# Tuning a helical minibinder against a DUF1439 protein

The surface covered by the binder was largely hydrophobic, with a helical stretch of the target on one side and strands and loops on the other. The target was a DUF1439 domain-containing protein from Pasteurellaceae, and the binder was a 66-residue helical miniprotein. Every structure and every verdict on binding here came from prediction, not from measurement.

Target sequence: MKFLRKSALVLLPLTISISHAAPISITEAEINHYLSRNLAKKIALNDRVGIPNLFQLDYKLRNVATKIGQTEEKRVEVMGNVDGLLKLKGKQYDIKLHLNLDTLPYYDAEKGALFLKDIRLIHWTLSPEKYHSEISPFVAPLVQGLASILDNTPVYTLDETKSKEALFKKFGQKITVEKGAIRLETSIF

Starting binder: MTKGLKEIKEFVEKFSNNPELLKEAFLLRFGFKIYKYFKGDEEKVDKYLDKLVEKYLKEFRKEIKQ

A model of the two together, with the target as the first chain:
Amino acid sequence: MKFLRKSALVLLPLTISISHAAPISITEAEINHYLSRNLAKKIALNDRVGIPNLFQLDYKLRNVATKIGQTEEKRVEVMGNVDGLLKLKGKQYDIKLHLNLDTLPYYDAEKGALFLKDIRLIHWTLSPEKYHSEISPFVAPLVQGLASILDNTPVYTLDETKSKEALFKKFGQKITVEKGAIRLETSIF
Amino acid sequence: MTKGLKEIKEFVEKFSNNPELLKEAFLLRFGFKIYKYFKGDEEKVDKYLDKLVEKYLKEFRKEIKQ
């Protein structure tokens, strides 16, 4: 009446149950798909910025896209078009900008928020040509000034009502930019 | 030289013959931070920008040598 040796063999299979946690990542295509569908819901596409009585820019963003980790520095490149009405020096300028920026995204785990750090202006074009002499010298100061606002303004805050985002807020630690994707790192995995 | 000071020197070199254009460049580049510092007082922002233009034209005029 002793069959303990068979019971000991059955217990060994329990050690085979190994949890394999795959890294969570978001691809460049997924990010660009999200931007193309959801930009108006998360970022004002039409807005106004400026300092009363000193300058004002009324703007519309179009065709915002990214390249993720395609540079050696593993930065995020952001491209987009800005249709703007710039009021400067008592004049109004109806301008169009095409902008290429790059940045290092940063996740703040305490705030559950994504920031864009070290924003750099890589390339720009301005139209119409009639404004080139008056406005071209100010494009870089303008873009750099607007970028400085974003240093302490999250571009995305995790939505606790969404189960995946609530989970990442609880356990998420940082993000890493890889070629073609952003990897999400957690304390569990 | 600090990265911020190098950027200011480049603006002074680009706009040195027109202080009003230099002021506009400073306004666009630094105006939001200065506006926050003065708690939304645009008149203090404007006066402070005048002081910055005077300061950095004076500081970098020797290096430009005309």
């Amino acid at each position: 009446m002793k069959f303990l040796r068979k019971s000991a063999l059955v217990l060994l299979p329990l050690t085979i149950s190994i949890s394999h946690a795959a890294p969570i990542s978001i691809t460049e295509a997924e990010i660009n798909h999200y931007l193309s569908r959801n930009l108006a819901k998360k970022i004002a596409l039409n807005d106004r910025v400026g300092i009363p009585n000193l300058f004002q820019l009324d703007y519309k963003l179009r065709n915002v896209a990214t390249k993720i980790g395609q540079t050696e520095e593993k930065r995020v490149e952001v491209m987009g078009n800005v249709d703007g009405l710039l009021k400067l020096k008592g004049k109004q300028y109806d301008i169009k900008l095409h902008l290429n920026l790059d940045t290092l995204p940063y996740y703040d785990a305490e705030k559950g928020a994504l920031f864009l750090k070290d924003i750099r202006l890589i390339h720009w074009t301005l139209s119409p040509e009639k404004y080139h002499s008056e406005i071209s010298p100010f494009v870089a100061p303008l873009v750099q000034g607007l970028a400085s606002i974003l240093d302490n303004t999250p571009v995305y805050t995790l939505d606790e009502t969404k189960s995946k985002e609530a989970l990442f807020k609880k356990f998420g630690q940082k993000i890493t930019v890889e070629k073609g994707a952003i990897r999400l790192e957690t304390s569990i995995f | 030289m600090t990265k911020g000071l190098k950027e200011i020197k480049e603006f002074v070199e680009k706009f040195s013959n027109n202080p009003e254009l230099l002021k506009e460049a400073f306004l666009l580049r630094f105006g939001f931070k200065i506006y926050k510092y003065f708690k939304g007082d645009e008149e203090k922002v404007d006066k402070y920008l005048d002081k910055l233009v005077e300061k950095y034209l004076k500081e970098f005029r020797k290096e430009i040598k005309q």

The binder's second helix made most of the starting contacts, with its Leu28 reaching target Phe55, Leu88, Phe138, Pro141 and Leu142. Each mutant was built from, and compared with, the best design so far, called the baseline. All mutations were in the binder.

## 1. Phe32→Leu

Phe32→Leu came out ahead in the prediction and became the baseline. From the second helix, the phenylalanine had touched target Val49, Gly50, Phe55, Gly145, Leu146 and Ile149. Leucine kept all but Gly145 and Leu146, so a smaller hydrophobic side chain may have let the helix seat more comfortably. Elsewhere, binder Ala25 reached target Pro141, and binder Lys3 gained a salt bridge to target Asp118 and a hydrogen bond to the Ile119 backbone.

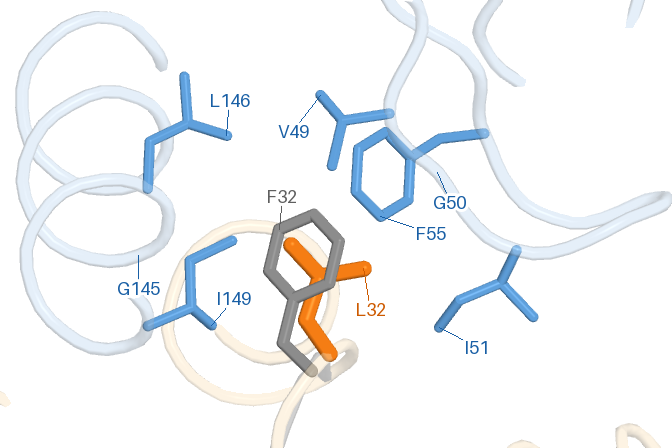
Phe32→Leu near target Val49, Phe55 and Ile149, with the old side chain gray, the new one orange and target residues blue. These views use one predicted model apiece and draw its polar contacts as dashes; the text counts only contacts that most of the models share.

## 2. Glu20→Asp + Glu24→Trp + Ala25→Tyr

This mutant finished level with the baseline in the prediction and was not kept. Both glutamates had formed salt bridges with target Lys89, and neither replacement did. Trp24 still lay against target Leu88, Lys89 and Phe138, and Tyr25 against Phe138 and Pro141. Added aromatic surface may have offset the lost charge pairs.

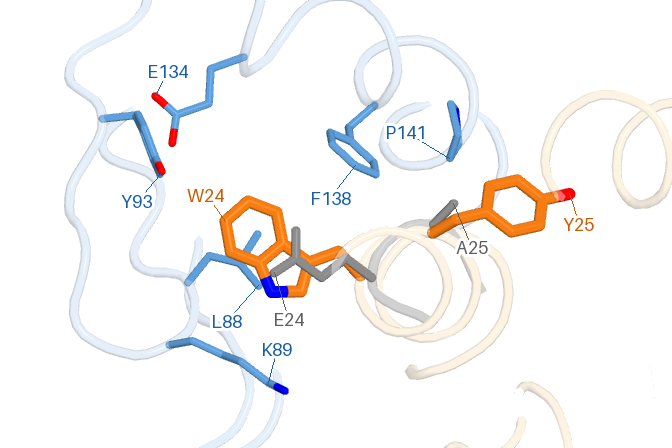
Glu24→Trp and Ala25→Tyr beside target Leu88, Lys89, Phe138 and Pro141.

## 3. Arg29→Lys

The prediction put Arg29→Lys behind. Lysine kept the positive charge and the contacts with target Pro141 and Gln144, even adding a hydrogen bond to Gln144. However, binder Phe15 lost target Phe138, and binder Glu20 lost its salt bridge to target Lys89. Arginine's broad, flat tip may have supported the overall fit better.

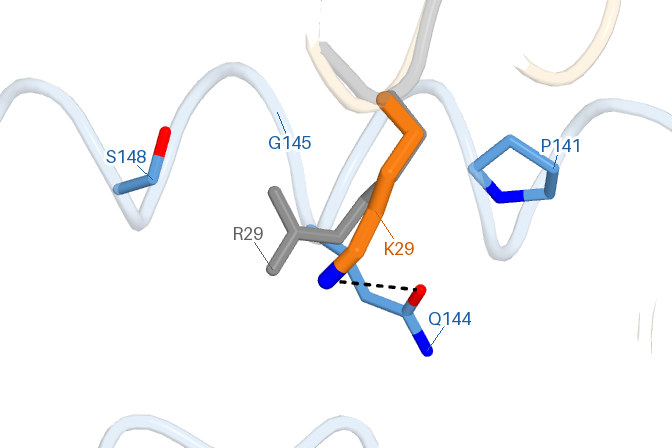
Arg29→Lys beside target Pro141 and Gln144.

## 4. Phe11→Ile + Leu32→Pro + Lys33→Asp

These mutations came out far behind, and no reliable complex was predicted. In the baseline, Phe11 had touched target Pro141, Leu32 had occupied the hydrophobic patch, and Lys33 had hydrogen-bonded to the backbone of target Ser148. Proline inside the main binding helix was a likely culprit, since it cannot donate a backbone hydrogen bond, but its effect was not isolated.

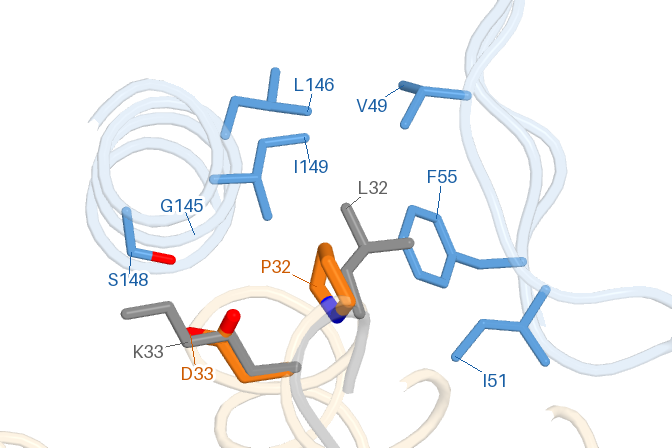
Leu32→Pro and Lys33→Asp laid onto the earlier pose, near target Phe55, Ser148 and Ile149.

## 5. Leu5→Glu + Phe11→Ile + Glu42→Ala

This trio came out ahead in the prediction, and all three mutations passed into the new baseline. Position 5, in the first helix, had no lasting target contact before or after, and Ile11 gave up the phenylalanine's contact with target Pro141. In the third helix, Glu42 had touched target Pro52 and hydrogen-bonded to Asn53, whereas alanine only grazed that region. Binder Asp46 regained an earlier contact with target Leu54. The contacts did not explain the gain, and no single mutation could be credited.

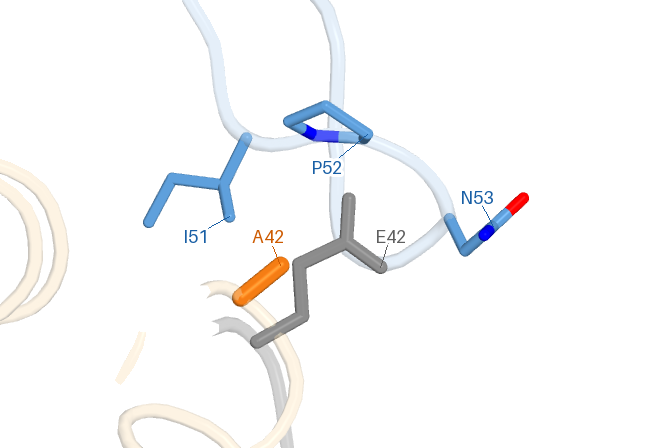
Glu42→Ala near target Ile51, Pro52 and Asn53.

## 6. Lys14→Glu + Glu24→Ile + Lys33→Pro

The mutant fell behind in the prediction, and the binder shifted on the target. Glu14 still touched target Pro137, but Ile24 exchanged target Leu88 and Lys89 for Leu54 and Phe55. Pro33 lost the lysine's contact with target Ser148 and its salt bridge to Asp151. Binder Leu27 and Leu28 also lost target Leu54 and Leu88 respectively, suggesting poorer seating of the second helix.

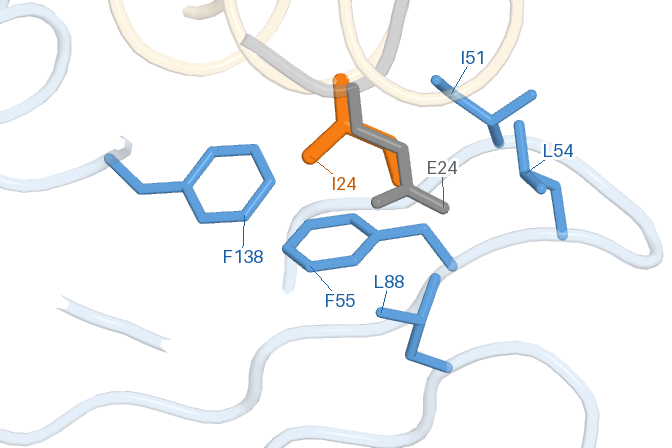
Glu24→Ile near target Leu54, Phe55, Leu88 and Phe138, with the old binder laid onto the new pose.

## 7. Phe15→Tyr + Arg29→Tyr + Lys33→Ala

Far behind the baseline, this mutant yielded no trustworthy predicted pose. It added a hydroxyl where Phe15 had met target Pro137 and Phe138, put a rigid ring where Arg29 had met Pro141 and Gln144, and removed the charge that had paired with Asp151. All three changes faced the target's helical stretch, and any could have contributed.

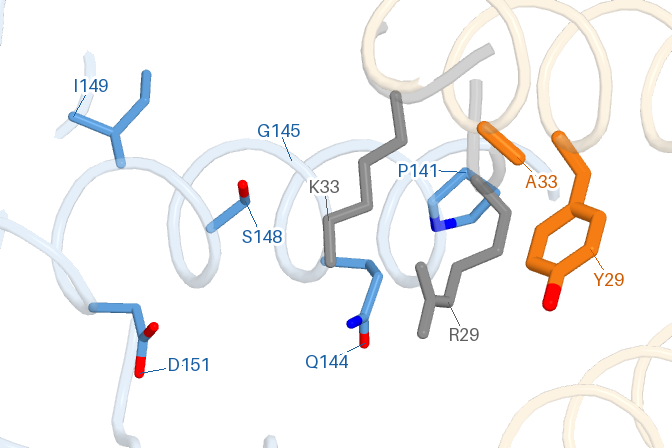
Arg29→Tyr and Lys33→Ala near target Pro141, Gln144, Ser148 and Asp151.

## 8. Glu24→Ile

On its own, Glu24→Ile came out behind in the prediction. As in mutant 6, the binder shifted, position 24 left target Leu88 and Lys89 for Leu54 and Phe55, and binder Leu27 and Leu28 each lost a contact. This mutation was therefore enough to cause such a shift. Glutamate and, in mutant 2, tryptophan had both reached Leu88 and Lys89, so reach may have mattered more than charge.

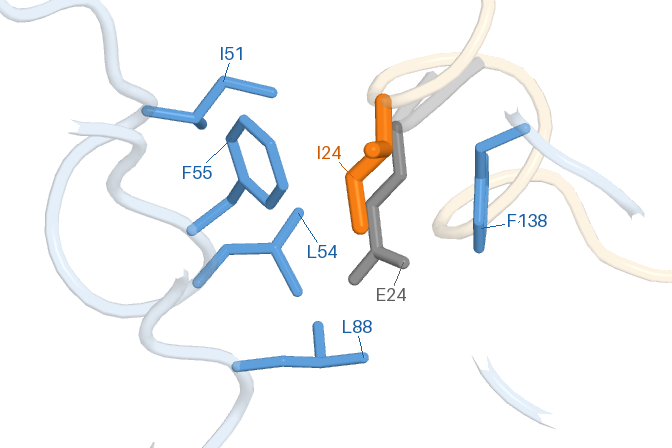
Glu24→Ile among target Leu54, Phe55, Leu88 and Phe138, with the old binder laid onto the new pose.

## 9. Phe15→Leu + Ala25→Gly + Val45→Tyr

The prediction placed this combination far behind, without a dependable binding pose. Phe15 and Ala25 had both touched target Phe138, and Val45 had rested on target Leu54. Thinner packing, glycine's weak helix preference or crowding by tyrosine could each have been responsible.

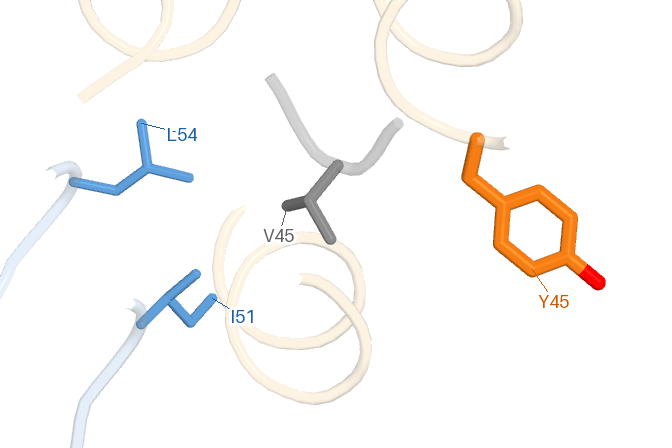
Val45→Tyr laid onto the earlier pose, near target Ile51 and Leu54.

## 10. Glu24→Lys + Arg29→Trp + Leu32→Lys

These three mutations came out far behind, and the prediction could not place the binder with confidence. In the baseline pose, Lys24 would have faced the like charge of target Lys89, and Trp29 would have added bulk beside Pro141. Lys32 would have brought a charge among target Val49, Ile51, Phe55 and Ile149, where shedding water is costly. These possible penalties could not be separated.

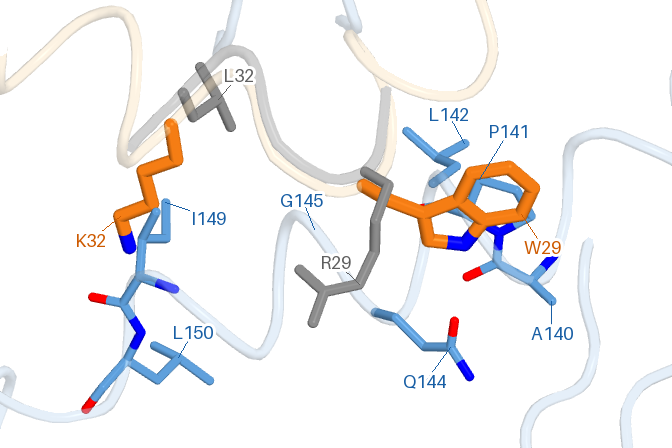
Arg29→Trp and Leu32→Lys laid onto the earlier pose, near target Pro141, Gln144 and Ile149.

## 11. Asp46→Glu

Asp46→Glu made no real difference to the prediction, so aspartate stayed. Both acids touched target Leu54 from the third helix, and the extra methylene found no new partner.

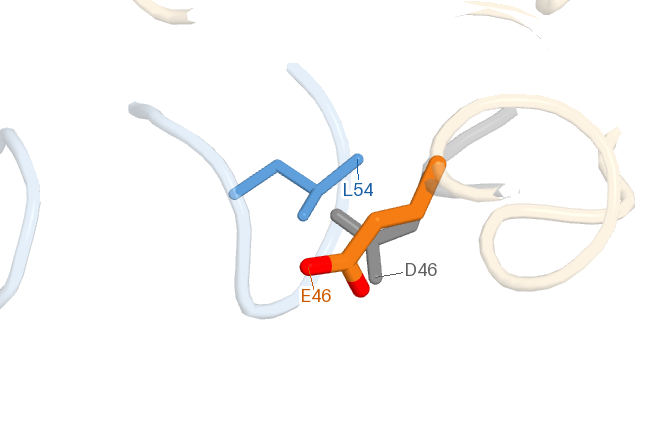
Asp46→Glu beside target Leu54.

## 12. Glu24→Pro + Lys33→Pro + Asp46→Lys

This mutant landed far behind in the prediction, in a shifted pose. Pro24 touched target Phe55 and Phe138 but lost Leu88 and Lys89, Pro33 made no lasting contact, and Lys46 met target Ile51 instead of Leu54. Binder Leu27 and Leu28 again lost contacts. Two prolines plausibly strained the second helix.

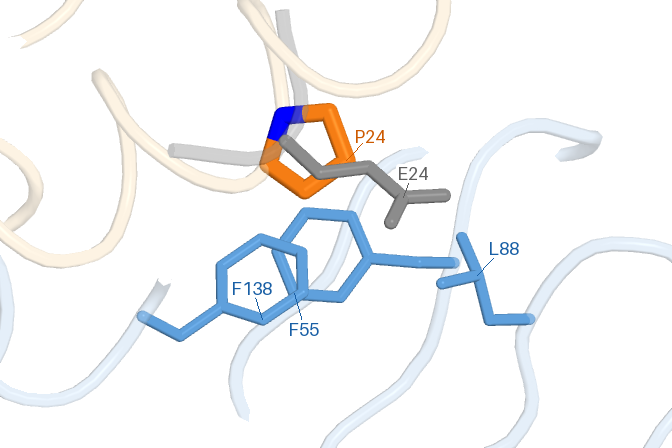
Glu24→Pro near target Phe55, Leu88 and Phe138, with the old binder laid onto the new pose.

## 13. Ala25→Phe

Ala25→Phe came out behind in the prediction. The ring kept target Phe138 and added Pro141, but binder Phe15 lost Phe138 and binder Lys3 lost its salt bridge to target Asp118. The new ring may have competed with Phe15 for space. Tyrosine here had been tolerated in mutant 2, so the cost of bulk probably depended on the surrounding residues.

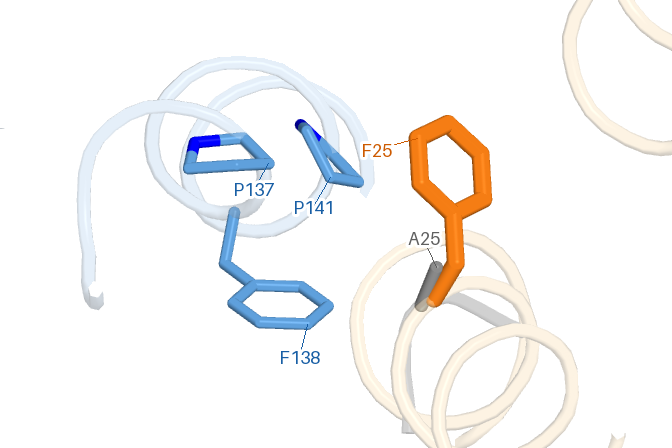
Ala25→Phe beside target Pro137, Phe138 and Pro141.

## 14. Asn17→Asp

With Asn17→Asp the prediction was essentially unchanged, and the baseline stood. Neither residue made lasting target contact from this loop between the first two helices.

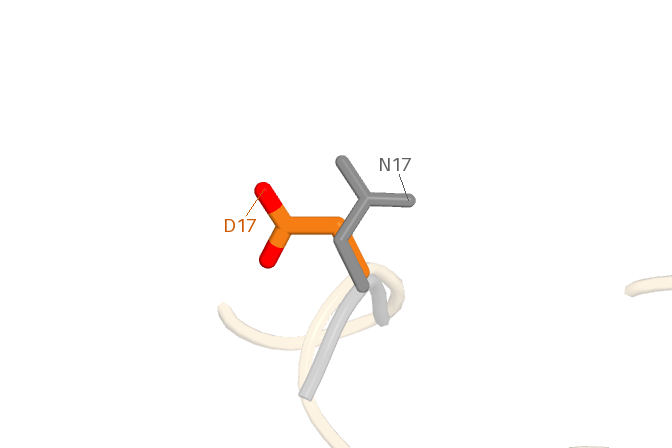
Asn17→Asp, with no target residue close enough to be drawn.

## 15. Leu21→Lys

Leu21→Lys drew level in the prediction and was not adopted. Lysine still touched target Phe138 from early in the second helix, probably using its hydrocarbon stem. Binder Lys33 lost its salt bridge to target Asp151 without evident cost.

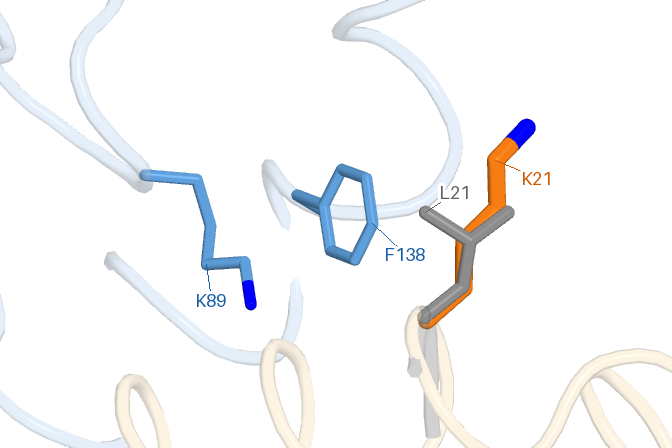
Leu21→Lys near target Lys89 and Phe138.

## What the target wanted from a binder

The best design was mutant 5, carrying Leu5→Glu + Phe11→Ile + Phe32→Leu + Glu42→Ala. It came out ahead of the start, with a confidently predicted interface.

Final binder: MTKGEKEIKEIVEKFSNNPELLKEAFLLRFGLKIYKYFKGDAEKVDKYLDKLVEKYLKEFRKEIKQ

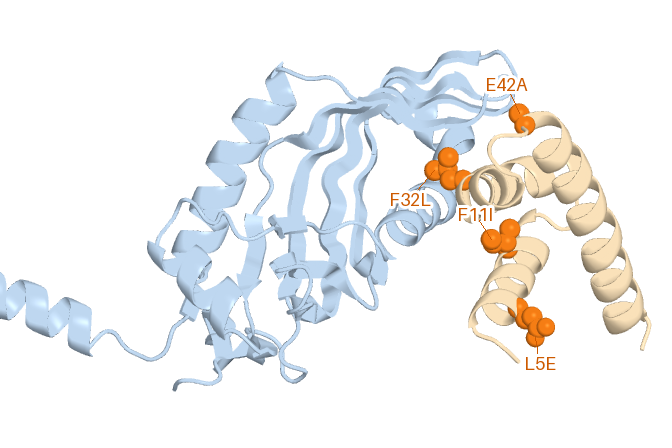
The final complex, with the target pale blue, the binder pale orange and side chains that differ from the start as orange spheres.

The predictions favored an intact second helix laying hydrophobic side chains across the target. Binder Leu27 and Leu28 covered the region around target Leu54, Phe55 and Phe138, while Phe15, Tyr35 and Val45 packed around the edges, although none of these was tested alone. Single mutations supported leucine over phenylalanine at binder position 32, facing target Val49, Phe55 and Ile149, and arginine over lysine at 29, facing Pro141 and Gln144. They also supported alanine over phenylalanine at 25, against target Phe138, and glutamate over isoleucine at 24, where reaching Leu88 and Lys89 seemed important.

Binder positions 17, 21 and 46 tolerated the single changes tried. Prolines in the second helix and a charge at 32 appeared only in combinations that came out behind, so they looked best avoided. Extra contacts at a mutated position did not ensure a better prediction; the fit of the whole helix appeared to matter more.